# Editing a minibinder against an HNH domain-containing protein

The target, an HNH domain-containing protein or one domain of it: MNYFATFQMPKPVNVSGKSSSITNSFVNGIIPCIVPSESDVKECLDILGLDPLNLKCSYCGDNYTEWDHFRPLIIDKKPTGYISDIYNLVPSCGKCNQSKGNKPWKTWIMSNAKLAPKARGIKNIDERIKRLENFENWKDVKPINLEELVDKELWKKHWENYEKLNQLMRESQITSQKIQSQIRERYNLIVNQGR

The starting binder, 90 residues long: MTPREARELRRELRRGIRYVRRKGREIAGSPIATAKRLFYRLFAEYEELRDRAYEILAGEDNDETWDVLFEFEETFAEVRQAFIQQEAAS

The site is a patchwork. The target offers loop residues Leu53 to Leu55, Asn63, Tyr64, Lys114 and Leu115, a strand carrying Thr65 and Glu66, and helical residues Gly94, Lys95 and Gln98. The binder lays its third helix across them.

We compare each variant with the incumbent, the best design so far. Every structure and outcome here is a model's prediction, untested by experiment.

## Gln81Ile and Ile84Val

Binder Gln81 hydrogen-bonds to the backbone of target Leu53 and Leu55 and rests against Asn54. Binder Ile84 leans on that same Leu53.

Together, the edits are predicted to strengthen binding, giving us a new incumbent. Ile81 gives up the hydrogen bonds and fits against target Asn54 and Asn63, while Val84 still reaches Leu53. Nonpolar packing may repay the lost bonds, though we cannot credit either edit alone.

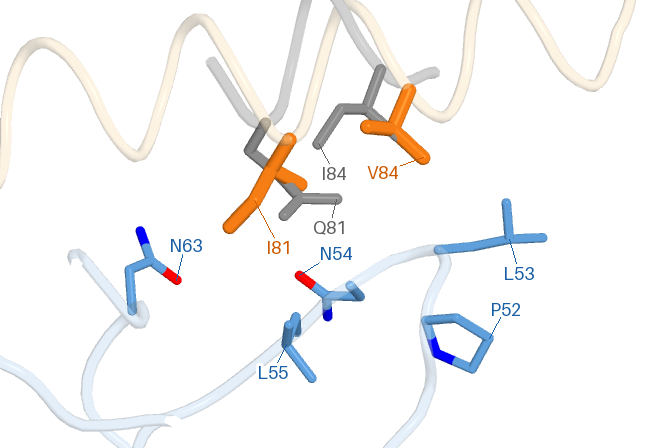
Gln81Ile and Ile84Val near target Leu53, Asn54, Leu55 and Asn63, with old side chains gray, new ones orange and target residues blue. Only one of the repeated predictions is pictured each time, with dashes for its possible hydrogen bonds; a bond that most other predictions lack is treated as absent in the text.

## Trp66Tyr and Glu74Tyr

Binder Trp66 lies against target Gln98, and binder Glu74 touches and hydrogen-bonds to target Asn63.

This variant is predicted to weaken binding greatly. Each tyrosine keeps its predecessor's partner, but the hydrogen bond disappears. That loss may matter, as may the smaller ring at position 66.

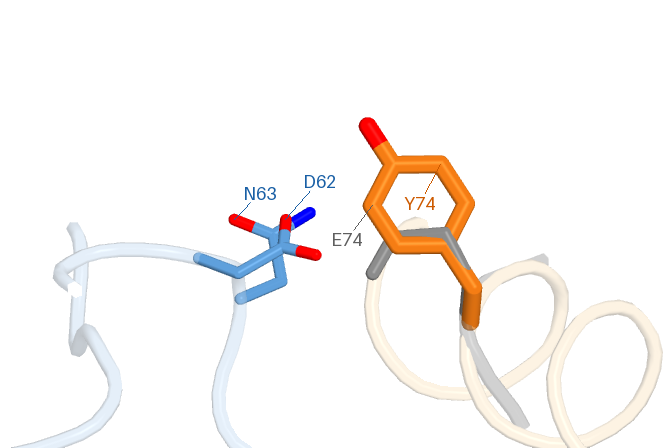
Glu74Tyr beside target Asp62 and Asn63.

## Glu74Gln and Arg80Leu

With Glu74 bonded to target Asn63, binder Arg80 holds the next target residue, Tyr64, through both packing and a hydrogen bond.

The prediction is for much weaker binding. No reliable bound arrangement emerges, so we have no new contacts to read. Leucine's side chain cannot replace arginine's hydrogen bond, which makes it a plausible culprit.

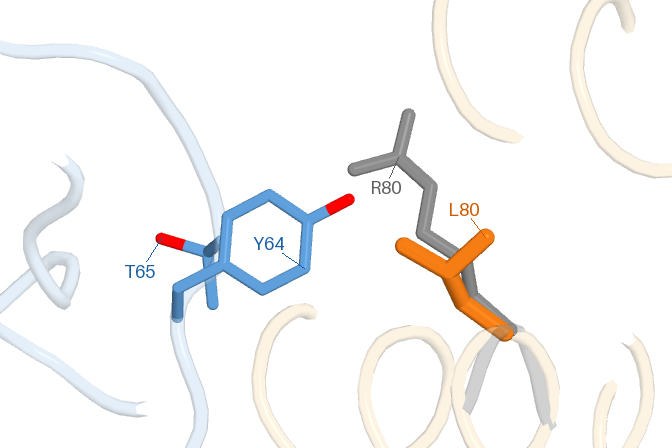
Arg80Leu, overlaid on the incumbent's pose, with target Tyr64 and Thr65.

## Glu73Met and Ile81Met

Binder Glu73 rests on target Thr65, near the like charge of target Glu66. Binder Ile81 contacts target Asn54 and Asn63.

The two methionines are predicted to weaken binding. Met73 keeps the Thr65 contact, Met81 meets target Asn54, Leu55 and Tyr64 but leaves Asn63, and binder Tyr54 gains a hydrogen bond to Glu66. With a repulsion removed and contacts added, the interface does not readily explain the result.

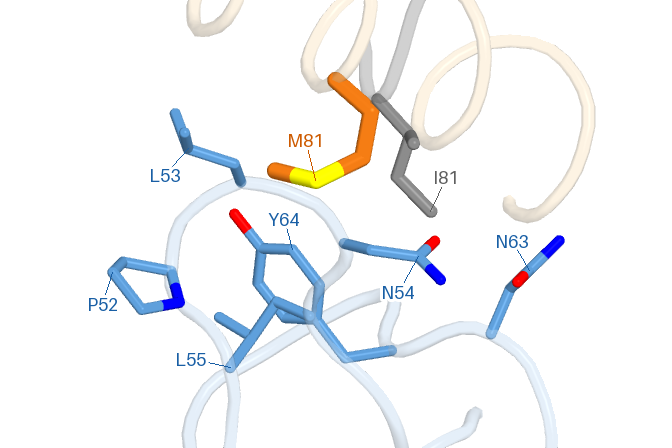
Ile81Met among target Asn54, Leu55, Asn63 and Tyr64.

## Tyr54Lys and Glu74Asn

Tyr54, on the binder's second helix, only grazes target Gly94 and Gln98. Glu74 is bonded to target Asn63.

Binding is predicted to strengthen, and both edits carry forward. Lys54 forms a salt bridge with target Glu66, while Asn74 preserves the hydrogen bond. Pairing the target's acid and shedding a negative charge could each help.

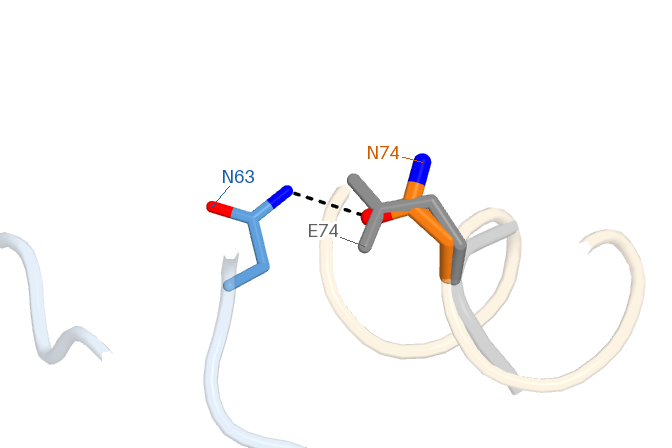
Glu74Asn beside target Asn63.

## Glu73Gly and Gln85Arg

Glu73 still sits on target Thr65, close to Glu66. Binder Gln85 touches target Leu53 and hydrogen-bonds to its backbone.

Here predicted binding weakens sharply. Arg85 keeps the backbone bond and adds one to target Asn54, but Gly73 scarcely reaches Thr65. The binder shifts, and its Ile81 leaves target Asn63. Glycine offers no side chain and tends to loosen helices, which may outweigh the added bond.

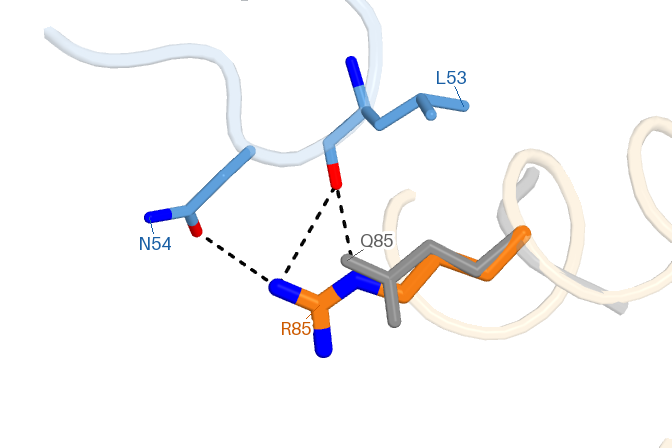
Gln85Arg with target Leu53 and Asn54.

## Lys54Ile and Asn74Asp

In the incumbent, Lys54 pairs with target Glu66, and Asn74 hydrogen-bonds to target Asn63.

Replacing them is predicted to weaken binding by a wide margin. Ile54 finds no lasting partner, and Asp74 merely brushes target Thr65. Binder Arg50 takes over the salt bridge to Glu66, apparently without making up for the losses. Notice that aspartate has asparagine's shape, but its charged side chain cannot donate a hydrogen bond.

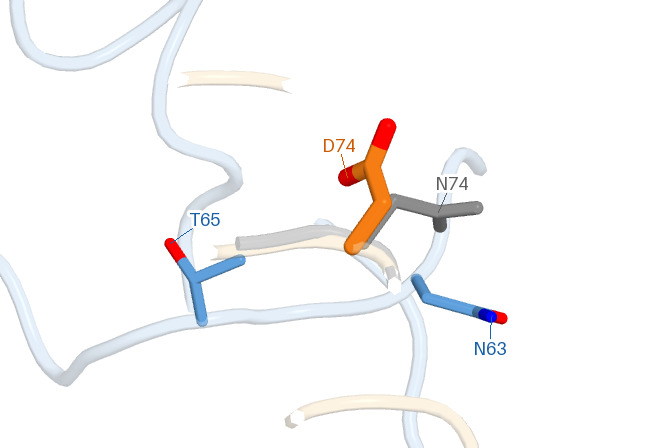
Asn74Asp near target Asn63 and Thr65.

## Asp63Thr and Arg80Tyr

Binder Asp63 forms a salt bridge with target Lys114, while Arg80 holds target Tyr64.

A large weakening of binding is predicted, and the binder cannot be placed with confidence. Threonine lacks the charge for a salt bridge, and tyrosine puts a rigid ring where a flexible, positive side chain lies. Either could be responsible.

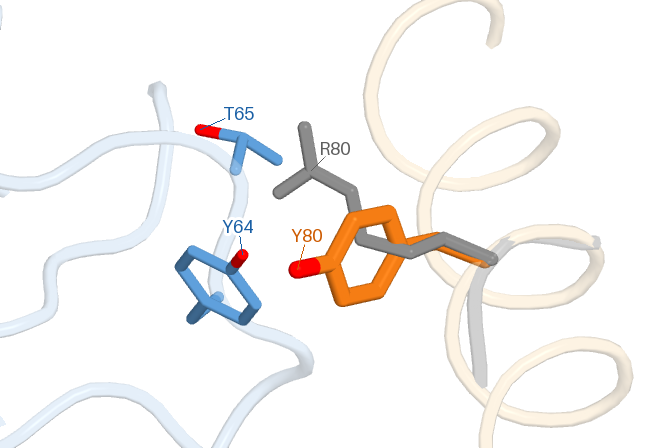
Arg80Tyr, superimposed on the incumbent's pose, beside target Tyr64 and Thr65.

## Asn74His and Ala77Leu

Asn74 bonds to target Asn63. One helical turn along, binder Ala77 lightly touches target Asn63, Tyr64 and Thr65.

These edits are predicted to weaken binding severely, leaving the bound geometry uncertain. A light contact need not mean spare room: leucine may crowd the target, and histidine's ring may not reproduce the amide's hydrogen bond.

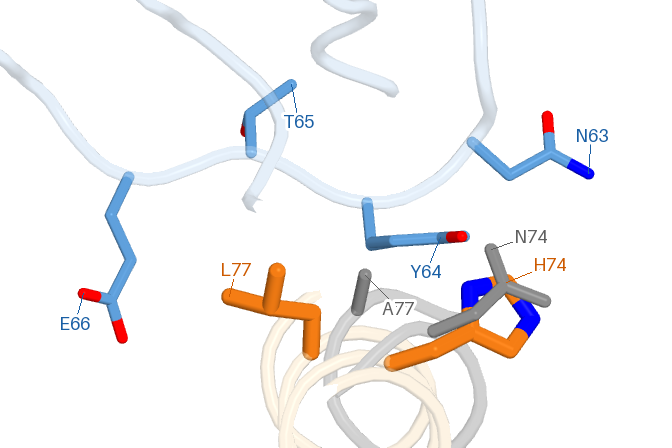
Asn74His and Ala77Leu facing target Asn63, Tyr64, Thr65 and Glu66.

## Asp61Asn and Glu73Lys

Asp61, in a binder loop, makes its own salt bridge to target Lys114. Glu73 lies against target Thr65, near the acidic Glu66.

The pair is predicted to weaken binding. Lys73 keeps the packing and bridges to Glu66, but binder Lys54 loses its bridge there, and Asn61 hardly meets Lys114. The new charge pair seems only to replace an existing one, while another is lost outright.

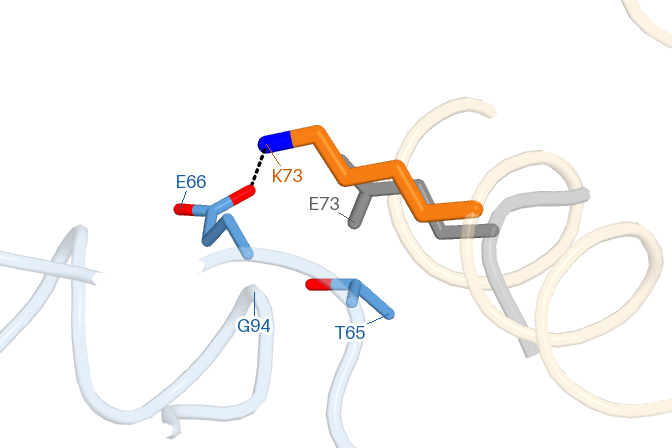
Glu73Lys with target Thr65, Glu66 and Gly94.

## Asp61Ser and Ala77Leu

We return to Asp61, paired with target Lys114, and Ala77, which skims target Asn63 through Thr65.

Binding is expected to weaken greatly, and no dependable complex emerges. Both variants containing Leu77 behave this way, which supports the crowding idea, although serine also removes a charge.

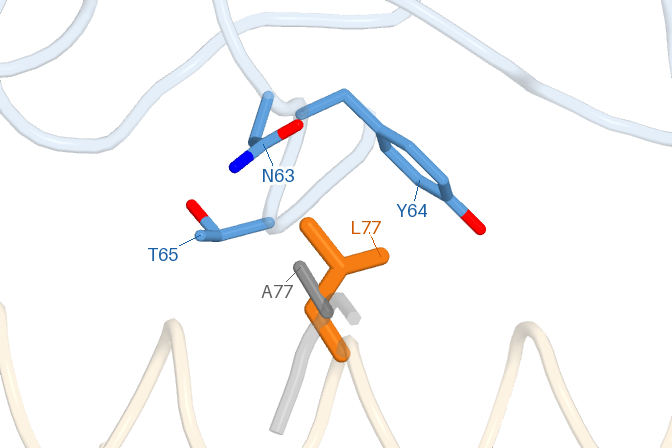
Ala77Leu opposite target Asn63, Tyr64 and Thr65.

## Asp61Glu and Asn62Asp

Asp61 bridges to target Lys114, whereas its neighbor in the binder loop, Asn62, has no regular partner.

Predicted binding is essentially unchanged, so the incumbent stays. Neither new acid holds a persistent contact. Perhaps negative charge near Lys114 is enough without that particular bridge.

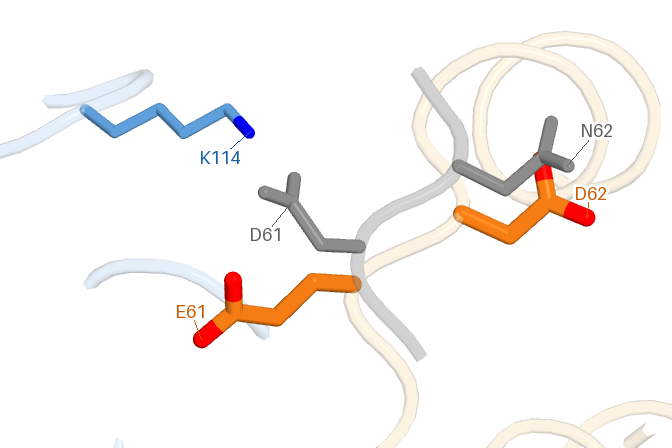
Asp61Glu and Asn62Asp near target Lys114.

## Asn74Gln and Ala88Lys

Asn74 hydrogen-bonds to target Asn63, and binder Ala88 just reaches target Leu53.

This variant is predicted to strengthen binding and becomes the incumbent. Gln74 nestles against Asn63, bonding to both its side chain and its backbone, while Lys88 lies against Leu53. Extra reach plausibly helps at either position. Since Gln74 is accommodated here, the earlier loss with Glu74Gln and Arg80Leu more likely reflects the leucine.

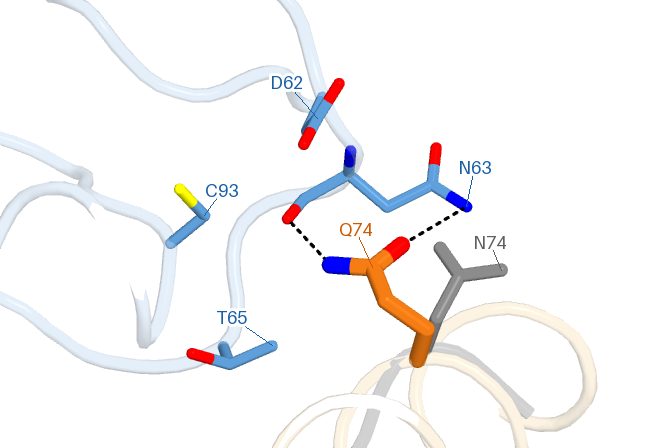
Asn74Gln among target Asp62, Asn63, Thr65 and Cys93.

## Phe70His and Arg80Val

Binder Phe70 sits among target Gly94, Lys95, Gln98 and Leu115. Arg80 remains on target Tyr64.

The edits are predicted to weaken binding substantially. His70 retains Gly94 and Lys95 and hydrogen-bonds to Gln98, but loses Leu115, and Val80 makes only glancing contact with Tyr64. The binder also loses Asp61's salt bridge and Gln74's packing. Every variant lacking Arg80 fares much worse, suggesting that it matters, though it is never edited alone.

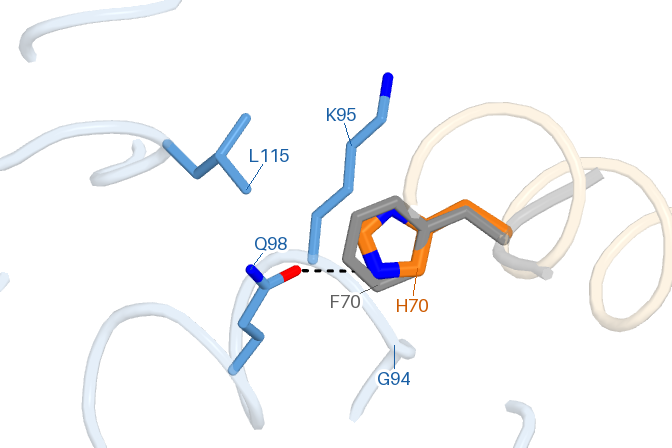
Phe70His with target Gly94, Lys95, Gln98 and Leu115.

## Glu78Thr and Gln85Ile

Binder Glu78 brushes target Asn63, while Gln85 bonds to the backbone of target Leu53.

Weaker binding is predicted. Thr78 stays marginal, and Ile85 only grazes Leu53. Binder Arg80 gains a bond to the backbone of target Tyr64, but Gln74 loses its packing against Asn63. That loss and the missing Leu53 hydrogen bond may account for the decline.

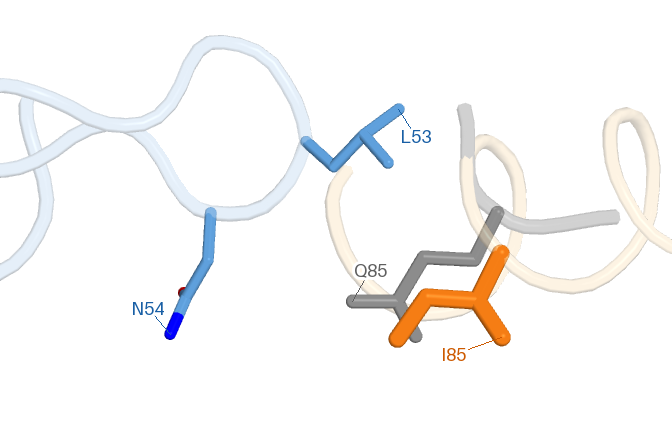
Gln85Ile beside target Leu53 and Asn54.

## The design with Tyr54Lys, Glu74Gln, Gln81Ile, Ile84Val and Ala88Lys

The best design, predicted to bind far more strongly than the start, is: MTPREARELRRELRRGIRYVRRKGREIAGSPIATAKRLFYRLFAEYEELRDRAKEILAGEDNDETWDVLFEFEQTFAEVRIAFVQQEKAS

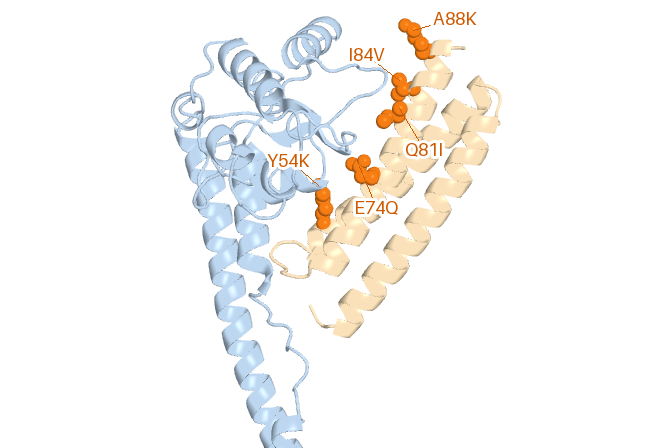
The whole complex, with the target pale blue, the binder pale orange and side chains that differ from the start as orange spheres.

So what does this target want? Because the edits come in pairs, each preference is an inference. Along the binder's third helix, the predictions favor aromatic Trp66 and Phe70 around target Gln98, a neutral amide at 74, preferably glutamine, for target Asn63, and arginine at 80 for target Tyr64. Ile81 supplies nonpolar packing against Asn63. Val84 and Lys88 contact target Leu53, while Gln85 bonds to its backbone.

For charge, they favor binder Lys54 opposite target Glu66, and acids at binder positions 61 and 63 near target Lys114. Binder Glu73 is worth keeping against target Thr65 despite the like charge nearby. The predictions argue against bulk at 77, glycine at 73, rings or aspartate at 74, and giving up the hydrogen-bonding side chains of Arg80 and Gln85.